An arginine on a helix near the N-terminus of the target, a polymerase beta nucleotidyltransferase domain-containing protein from Bacillota, reaches out to a framework tyrosine of the starting nanobody. Every structure and every effect on binding described here is predicted by computation, not measured.

Target sequence: MPIHLPARVLRDISGFAAKNHIQRIILFGSRARGTHTERSDIDIAVSGGDFDSFYRDIKNDVHSLLMFDVVNLDDGISEELQKELDRDGVVIYEKTR

Starting nanobody: EVKLVESGGGLVQPGGSLRLSCAASGFTFSISSMAWYRQTPGKQRDLVADILSDGSTDYGDSVKGRFTISRDNTKNTVYLQMNSLKPEDTAVYYCTAITFKSPTSKTLIESWGQGTQVTVSS

Computed backbone of the complex, before any changes:
């Protein structure tokens, strides 16, 4: 599976995740499946930590013109989304210890 | 084991050119995202350029139009052509890769080379 996430975007996500004590981030949607266009949203599912602060950082400070769809796994998710995460999900951040 | 080895750094006069190379091994190069970063002492590492597996590229604002990133999947190598060099380009340049942690993993990791020094001075 080709990797469809720019290095700058991954670095920004990882930095905001560490700052806000996020435990895990999973890429899903068209970029995880490889069916995206250059203009496709970046779909991420986030667990642990300070979600609201992480969400604000992503929406305000990511150095990208791309739009983000940010889902909080701690709030519970639909069966359909869970199946999508299980099928296609790519872990892009995981807190060590 | 992921291994990234940079070469091609050195001393050059302003207005000159250098070509950096990064030889990669220990992962599936053709599906990876590759990038060049640079760092001056006391500052954070800055993106210079990245290149995705499909060949799409992005550049830092200060190097756009002067630097060109490219990749050769047959040689597992990524390049940075640096033209019209300025003293401000003086830095250690790092090759990076975003890869899967293992052939069966769906987890991404970022790996870094040890860097190559580029010095631009008269």
């Amino acid at each position: 599976m080709p990797i469809h996430l720019p290095a700058r975007v991954l670095r920004d996500i990882s930095g905001f995740a560490a700052k806000n004590h996020i435990q895990r981030i999973i890429l899903f949607g068209s970029r995880a499946r490889g069916t995206h266009t250059e203009r496709s949203d970046i779909d991420i599912a986030v667990s642990g930590g300070d979600f609201d602060s992480f969400y604000r950082d992503i929406k305000n400070d990511v150095h990208s013109l791309l739009m983000f769809d940010v889902v909080n796994l701690d709030d519970g998710i639909s069966e359909e989304l869970q199946k999508e995460l299980d099928r296609d999900g790519v872990v892009i951040y995981e807190k060590t210890r | 084991e992921v291994k990234l080895v940079e070469s091609g750094g050195g001393l050059v006069q302003p207005g000159g050119s250098l070509r950096l190379s990064c030889a990669a091994s220990g992962f599936t190069f053709s599906i990876s995202s590759m990038a060049w970063y640079r760092q001056t002492p006391g500052k954070q590492r800055d993106l210079v350029a990245d290149i995705l597996s499909d060949g799409s590229t992005d550049y830092g604002d200060s190097v756009k139009g002067r630097f060109t990133i490219s990749r050769d999947n047959t040689k597992n190598t990524v390049y940075l052509q640096m033209n019209s060099l300025k003293p401000e380009d003086t830095a250690v340049y790092y090759c990076t890769a975003i890869t899967f942690k293992s052939p069966t993993s769906k987890t991404l990791i970022e790996s870094w080379g040890q860097g190559t020094q580029v010095t631009v001075s008269s």

Numbering is sequential along each chain and follows no antibody scheme. The arginine is target R11, and its partner is binder Y37. Binder L47, D50 and I98 lie along the same helix, I31 and F100 cover the target's N-terminal tail, and K106 and L108 of CDR3 pair backbone to backbone with target V91. Each mutant is made from the working design, the best so far, and compared with it.

## Mutant 1: D50A and L52P

With D50A and L52P together in CDR2, predicted affinity falls. Binder D50 rests against target A7, and L52 grazes target L5 and P6, but the mutant cannot be placed reliably. Either the shortened side chain or proline's constraint on the loop could be responsible. Neither is kept.

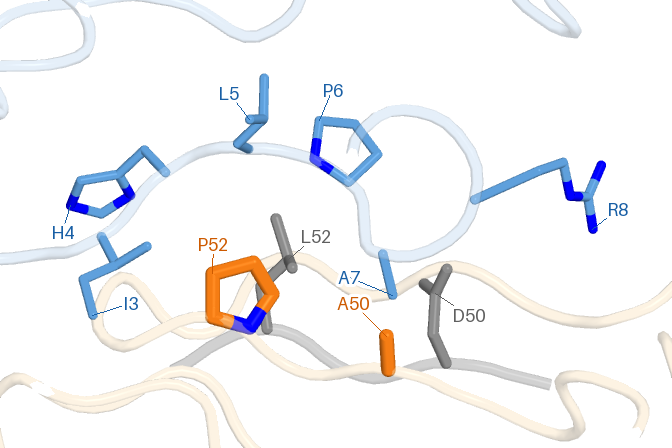
D50A and L52P beside target I3 through R8, with old side chains gray, new ones orange and target residues blue. Each close-up shows one of several predicted models, with close polar atoms joined by dashes; only those that persist from model to model count as bonds in the text.

## Mutant 2: S56K

S56K in CDR2 leaves predicted affinity about level. Serine hardly reaches target E38, whereas lysine lies against it and forms a salt bridge. An ion pair at the rim may gain little over contact with water. S56 stays.

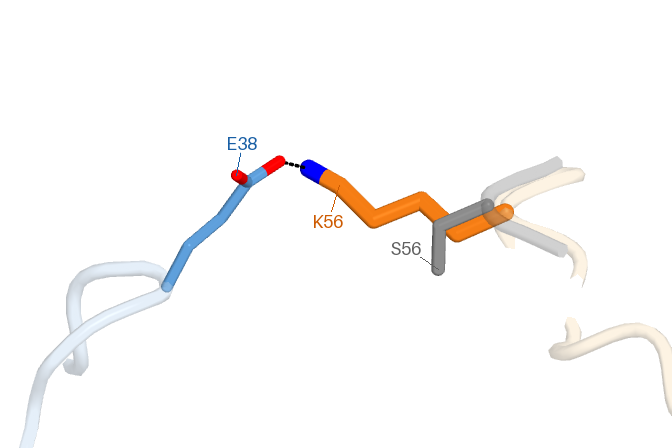
S56K next to target E38.

## Mutant 3: L52H

L52H comes out behind in the prediction. Leucine only brushes target L5 and P6, yet with histidine there is no dependable model of the complex. This nonpolar stretch may prefer an aliphatic partner to a polar ring, and the starting sequence remains the working design.

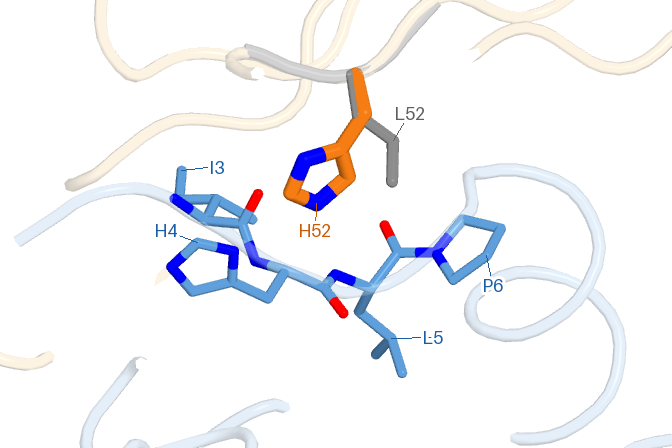
L52H laid onto the earlier design's pose, near target I3, H4, L5 and P6.

## Mutant 4: I98Y

I98Y in CDR3 increases predicted affinity. Tyrosine sits on target A7 and L10, as isoleucine does, and the new contacts appear elsewhere. Binder S33 meets target I3 and hydrogen-bonds to the backbone of target A7, while binder L52 settles onto target L5. The broad ring may seat the neighboring loops better against the target. Y98 enters the working design.

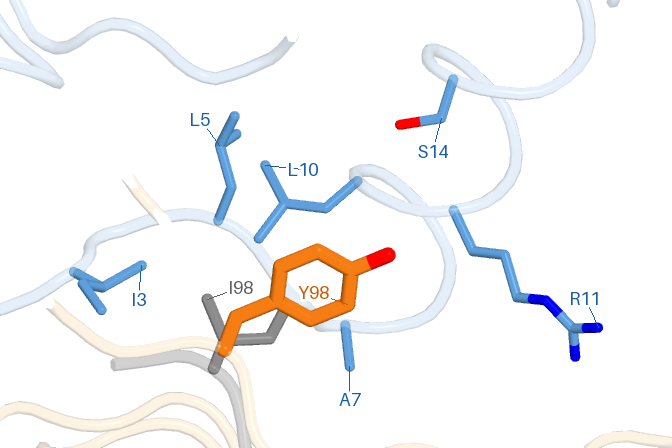
I98Y among target A7, L10, R11 and S14.

## Mutant 5: A35V and Y98T

The pair A35V and Y98T is strongly disfavored by the calculation. Binder A35 in CDR1 skims target A7, and Y98 covers target A7 and L10; the mutant has no trustworthy placement. Losing the ring is a plausible cause, but so is crowding by valine. Both are dropped.

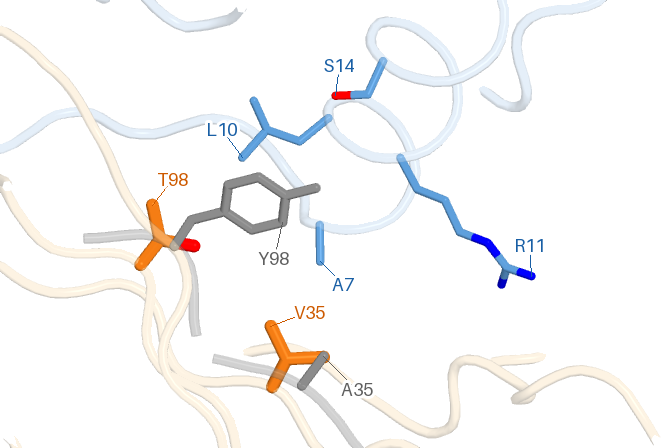
A35V and Y98T near target A7, L10, R11 and S14.

## Mutant 6: F100L and L108F

Predicted affinity falls steeply with F100L and L108F in CDR3. Binder F100 and L108 share a hydrophobic patch around target I3 and V90, with L108 also reaching target L10 and I92. After the swap, no convincing complex emerges. Shape seems to matter as well as hydrophobicity, though the two mutations cannot be judged separately. The working design is unchanged.

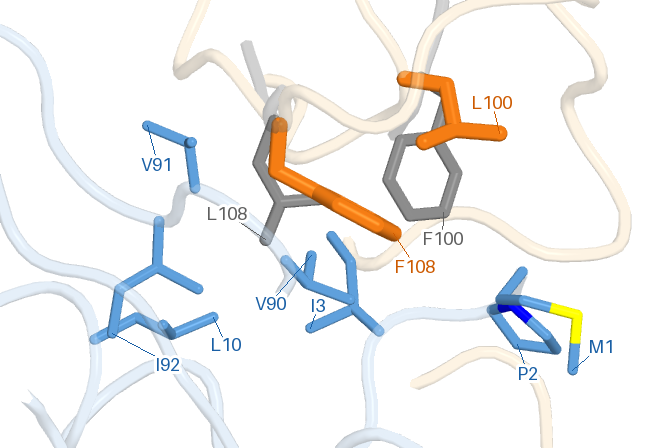
F100L and L108F with target I3, L10, V90, V91 and I92.

## Mutant 7: K106Y

K106Y is expected to reduce affinity greatly. Lysine hydrogen-bonds to the backbone of target R87 while its own backbone pairs with target V91. The tyrosine mutant cannot be positioned with confidence, perhaps because a rigid ring fits poorly where the target's helix turns into a strand. K106 stays.

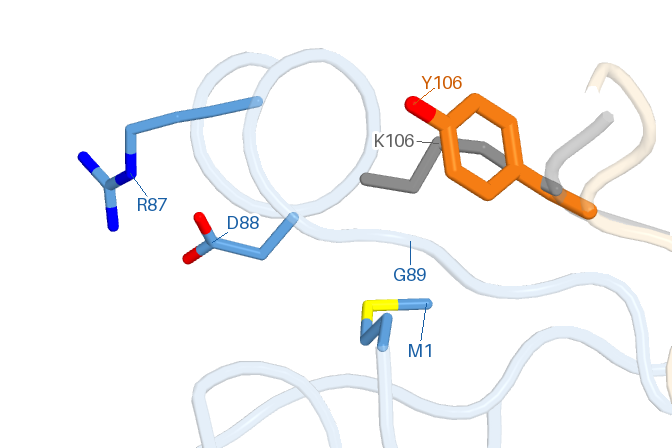
K106Y near target M1, R87, D88 and G89.

## Mutant 8: T107Q

T107Q in CDR3 makes no clear difference to predicted affinity. Glutamine keeps threonine's contact with target V91 and adds a hydrogen bond to target E94. The backbone of binder Y59 also bonds to target R8, and binder Y98 reaches target R11, but binder S33 loses its hold on target I3 and A7. These changes may cancel, and the mutant is set aside.

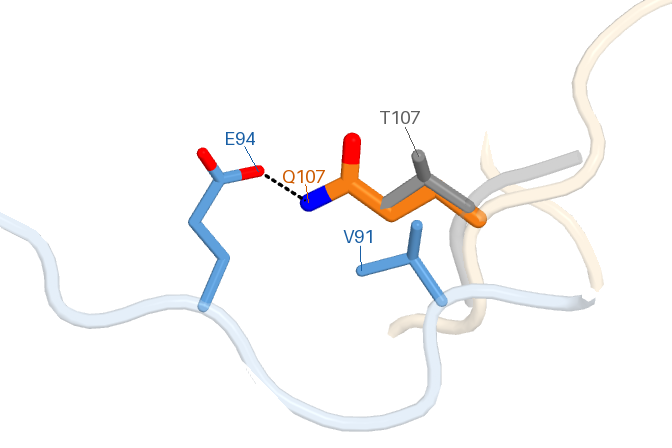
T107Q beside target V91 and E94.

## Mutant 9: T107V

With T107V, the prediction is essentially a tie. Valine leans on target V91 just as the similarly shaped threonine does, suggesting that the hydroxyl is dispensable. Binder S33 trades its contact with target I3 and its hydrogen bond to target A7 for simple packing against A7. Valine is not adopted.

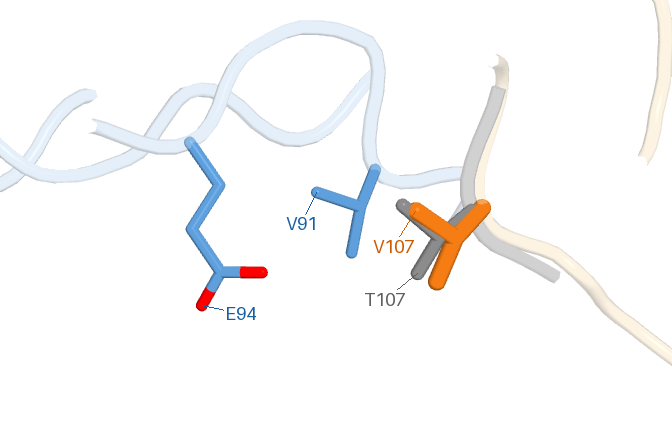
T107V beside target V91 and E94.

## Mutant 10: I31W

Predicted affinity rises with I31W in CDR1. Like isoleucine, tryptophan covers target M1 and P2 and makes a backbone hydrogen bond with target I3. In addition, binder S53 now bonds to the backbone of that I3, and binder F100 touches target M1. The wide indole may steady the target's tail against the surrounding loops. W31 is carried forward.

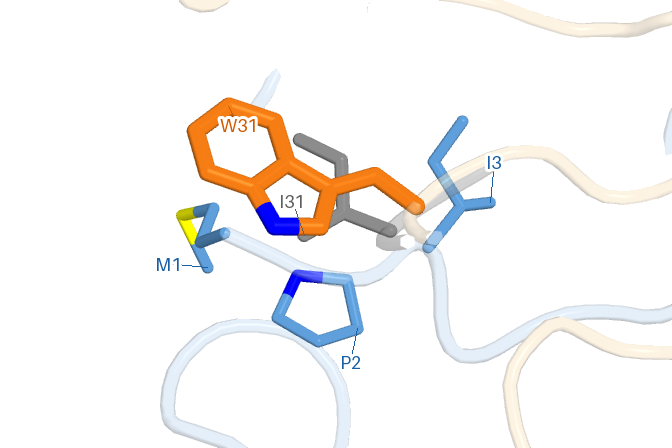
I31W against target M1, P2 and I3.

## Mutant 11: Y98L

Y98L decreases predicted affinity. In the working design, tyrosine lies on target A7 and L10 and hydrogen-bonds to the backbone of target R11. Leucine touches target I3 and L10 instead, with no such bond. Binder F100 also slips off target V90, and binder L108 off target L10. Since isoleucine and leucine both trail tyrosine, its ring, its hydroxyl or both probably suit this helix. Y98 stays.

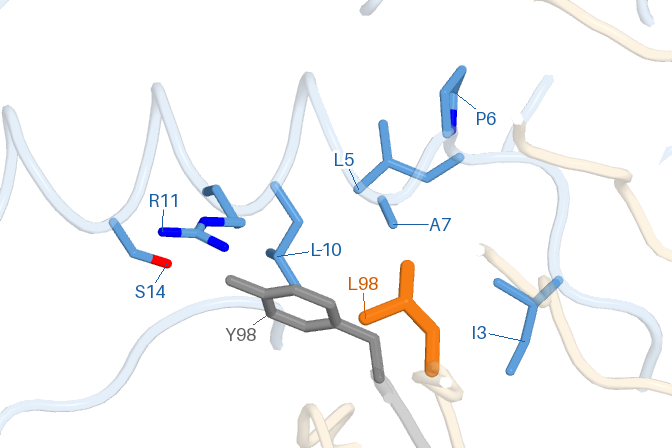
Y98L among target I3, A7, L10 and R11.

## Mutant 12: T99S and T107Q

Together, T99S and T107Q in CDR3 come out ahead in the prediction. Binder position 99 remains at the fringe of target I3, and position 107 still rests on target V91, so the contacts do not explain the gain. T107Q alone is neutral in an earlier background and T99S is untested alone, so the credit belongs to the pair. Both join the working design.

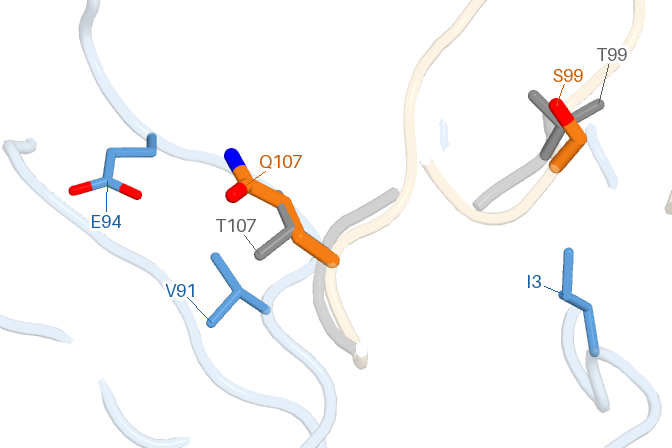
T99S and T107Q with target I3, V91 and E94.

## Mutant 13: D58Q

D58Q in CDR2 is disfavored by the calculation. Aspartate forms a salt bridge with target R8, while neutral glutamine lies against target P6 instead. Binder D50 picks up a hydrogen bond to the backbone of target R8, which apparently does not make up for the lost charge pair. D58 is retained.

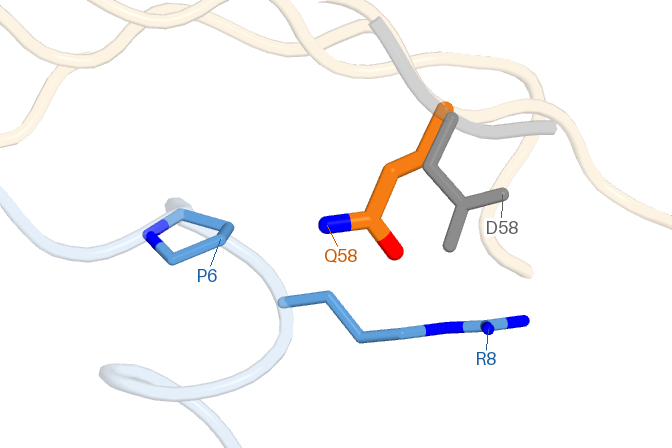
D58Q near target P6 and R8.

## Mutant 14: K106E

K106E lowers predicted affinity sharply. The backbone pairing with target V91 survives, but the hydrogen bond to the backbone of target R87 is gone, and binder L108 loses contact with target V90. A carboxylate cannot donate a hydrogen bond and is probably repelled by the carbonyls at the end of the target's helix. The mutation is discarded.

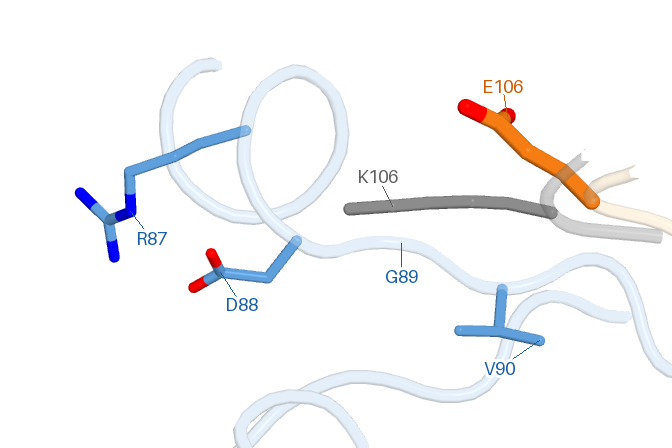
K106E beside target R87, D88, G89 and V90.

## Mutant 15: K106N

Predicted affinity holds roughly steady with K106N. Asparagine keeps the pairing with target V91 and bonds to the backbone of target G89 in place of R87, while binder F100 lets go of target M1. Taken with tyrosine and glutamate, this suggests that the position wants a slim hydrogen-bond donor, with positive charge optional. The working design keeps lysine.

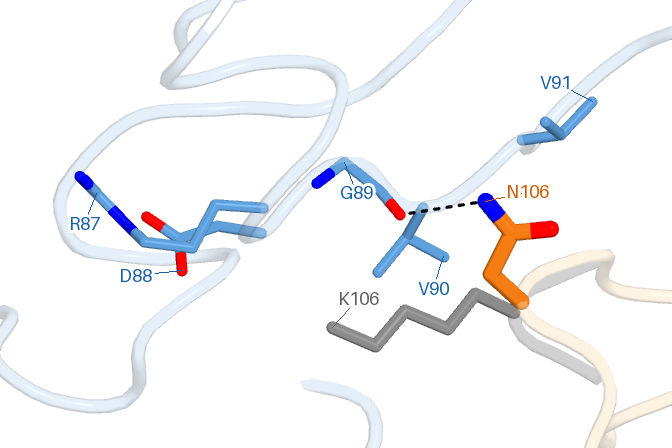
K106N beside target R87 through V91.

## Mutant 16: F100Y

F100Y is expected to enhance affinity. The ring still lies on target M1 and I3, and the new hydroxyl hydrogen-bonds to the backbone of that M1. The gain likely comes from anchoring the target's tail while preserving the aromatic contact. Y100 is carried forward.

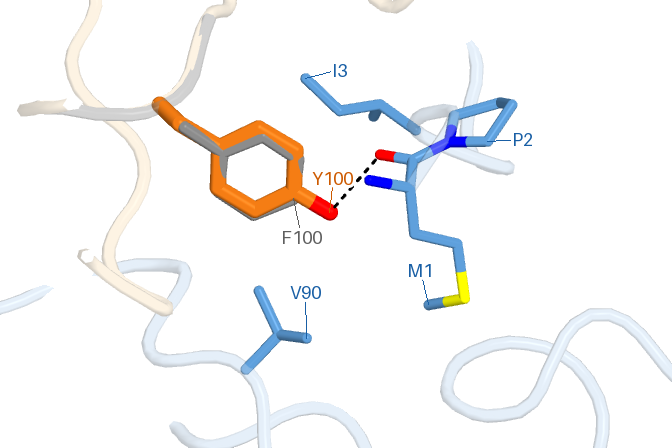
F100Y with target M1, P2, I3 and V90.

## Mutant 17: Y59W

Y59W in CDR2 is neither favored nor disfavored by the calculation. Tyrosine just grazes target R8, and tryptophan makes no lasting contact with the target. Elsewhere, binder D50 gains a salt bridge with target R8, and binder S33 shifts its packing from target A7 to I3 while bonding to the A7 backbone. Position 59 appears peripheral, and Y59 stays.

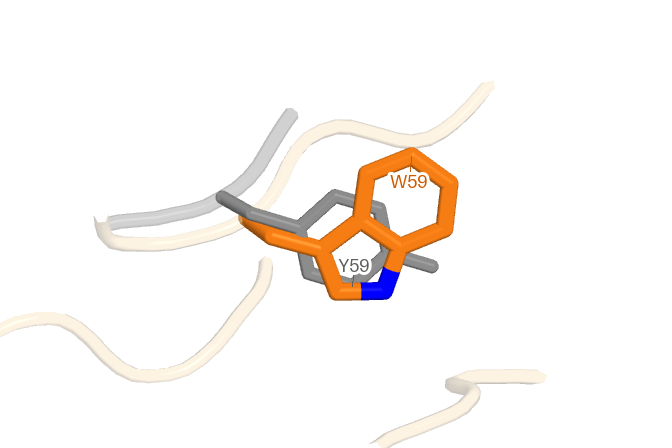
Y59W, with no target residue close enough to be drawn.

## Mutant 18: S33N

S33N in CDR1 comes out far behind in the prediction. Serine tucks against target A7 and hydrogen-bonds to the backbone of target L5, whereas the mutant yields no reliable complex. Asparagine can also form hydrogen bonds, so lack of room is the likelier cause. S33 is kept.

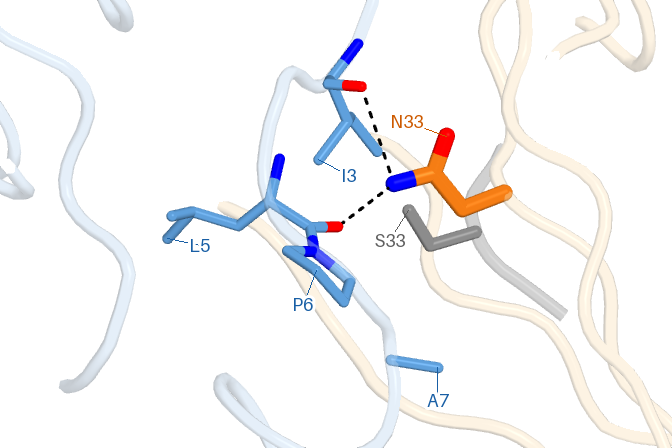
S33N near target I3, L5, P6 and A7.

## What the target wants

The best design is mutant 16, which carries I31W, I98Y, T99S, F100Y and T107Q. Its predicted affinity is far above that of the start, and its interface is modelled with confidence.

Final sequence: EVKLVESGGGLVQPGGSLRLSCAASGFTFSWSSMAWYRQTPGKQRDLVADILSDGSTDYGDSVKGRFTISRDNTKNTVYLQMNSLKPEDTAVYYCTAYSYKSPTSKQLIESWGQGTQVTVSS

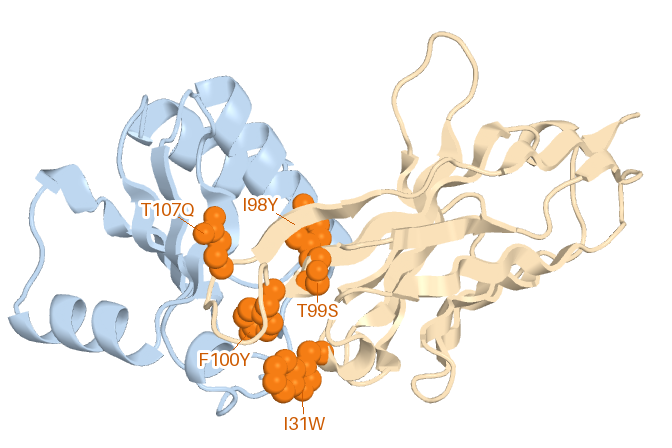
The final complex, with the target pale blue, the binder pale orange and side chains that differ from the start as orange spheres.

The predictions favor aromatic side chains around the target's N-terminal tail and the helix that follows. Binder W31 covers target M1 and P2, Y100 covers target M1 and I3, and Y98 spans target A7, L10 and R11. Each also hydrogen-bonds to the target's backbone. The helix's arginines have acidic partners: binder D58, preferred over glutamine, pairs with target R8, and binder E110 pairs with target R11. Binder Y37 and W112 also flank that R11, though they and E110 are untested.

Along the target's strand, the favored designs keep the backbone pairing with V91, a slim donor such as lysine or asparagine at binder position 106, and binder L108 in the hydrophobic patch. Binder positions 56, 59 and 107 tolerate the substitutions tried, and an extra polar contact at 56 or 107 does not by itself raise predicted affinity. S99 and Q107 are favored as a pair.

On the binder, the predictions argue against glutamate or tyrosine at 106, asparagine in place of the small S33, an aliphatic residue at 98 and histidine at 52. They also disfavor the combinations D50A with L52P, A35V with Y98T, and F100L with L108F.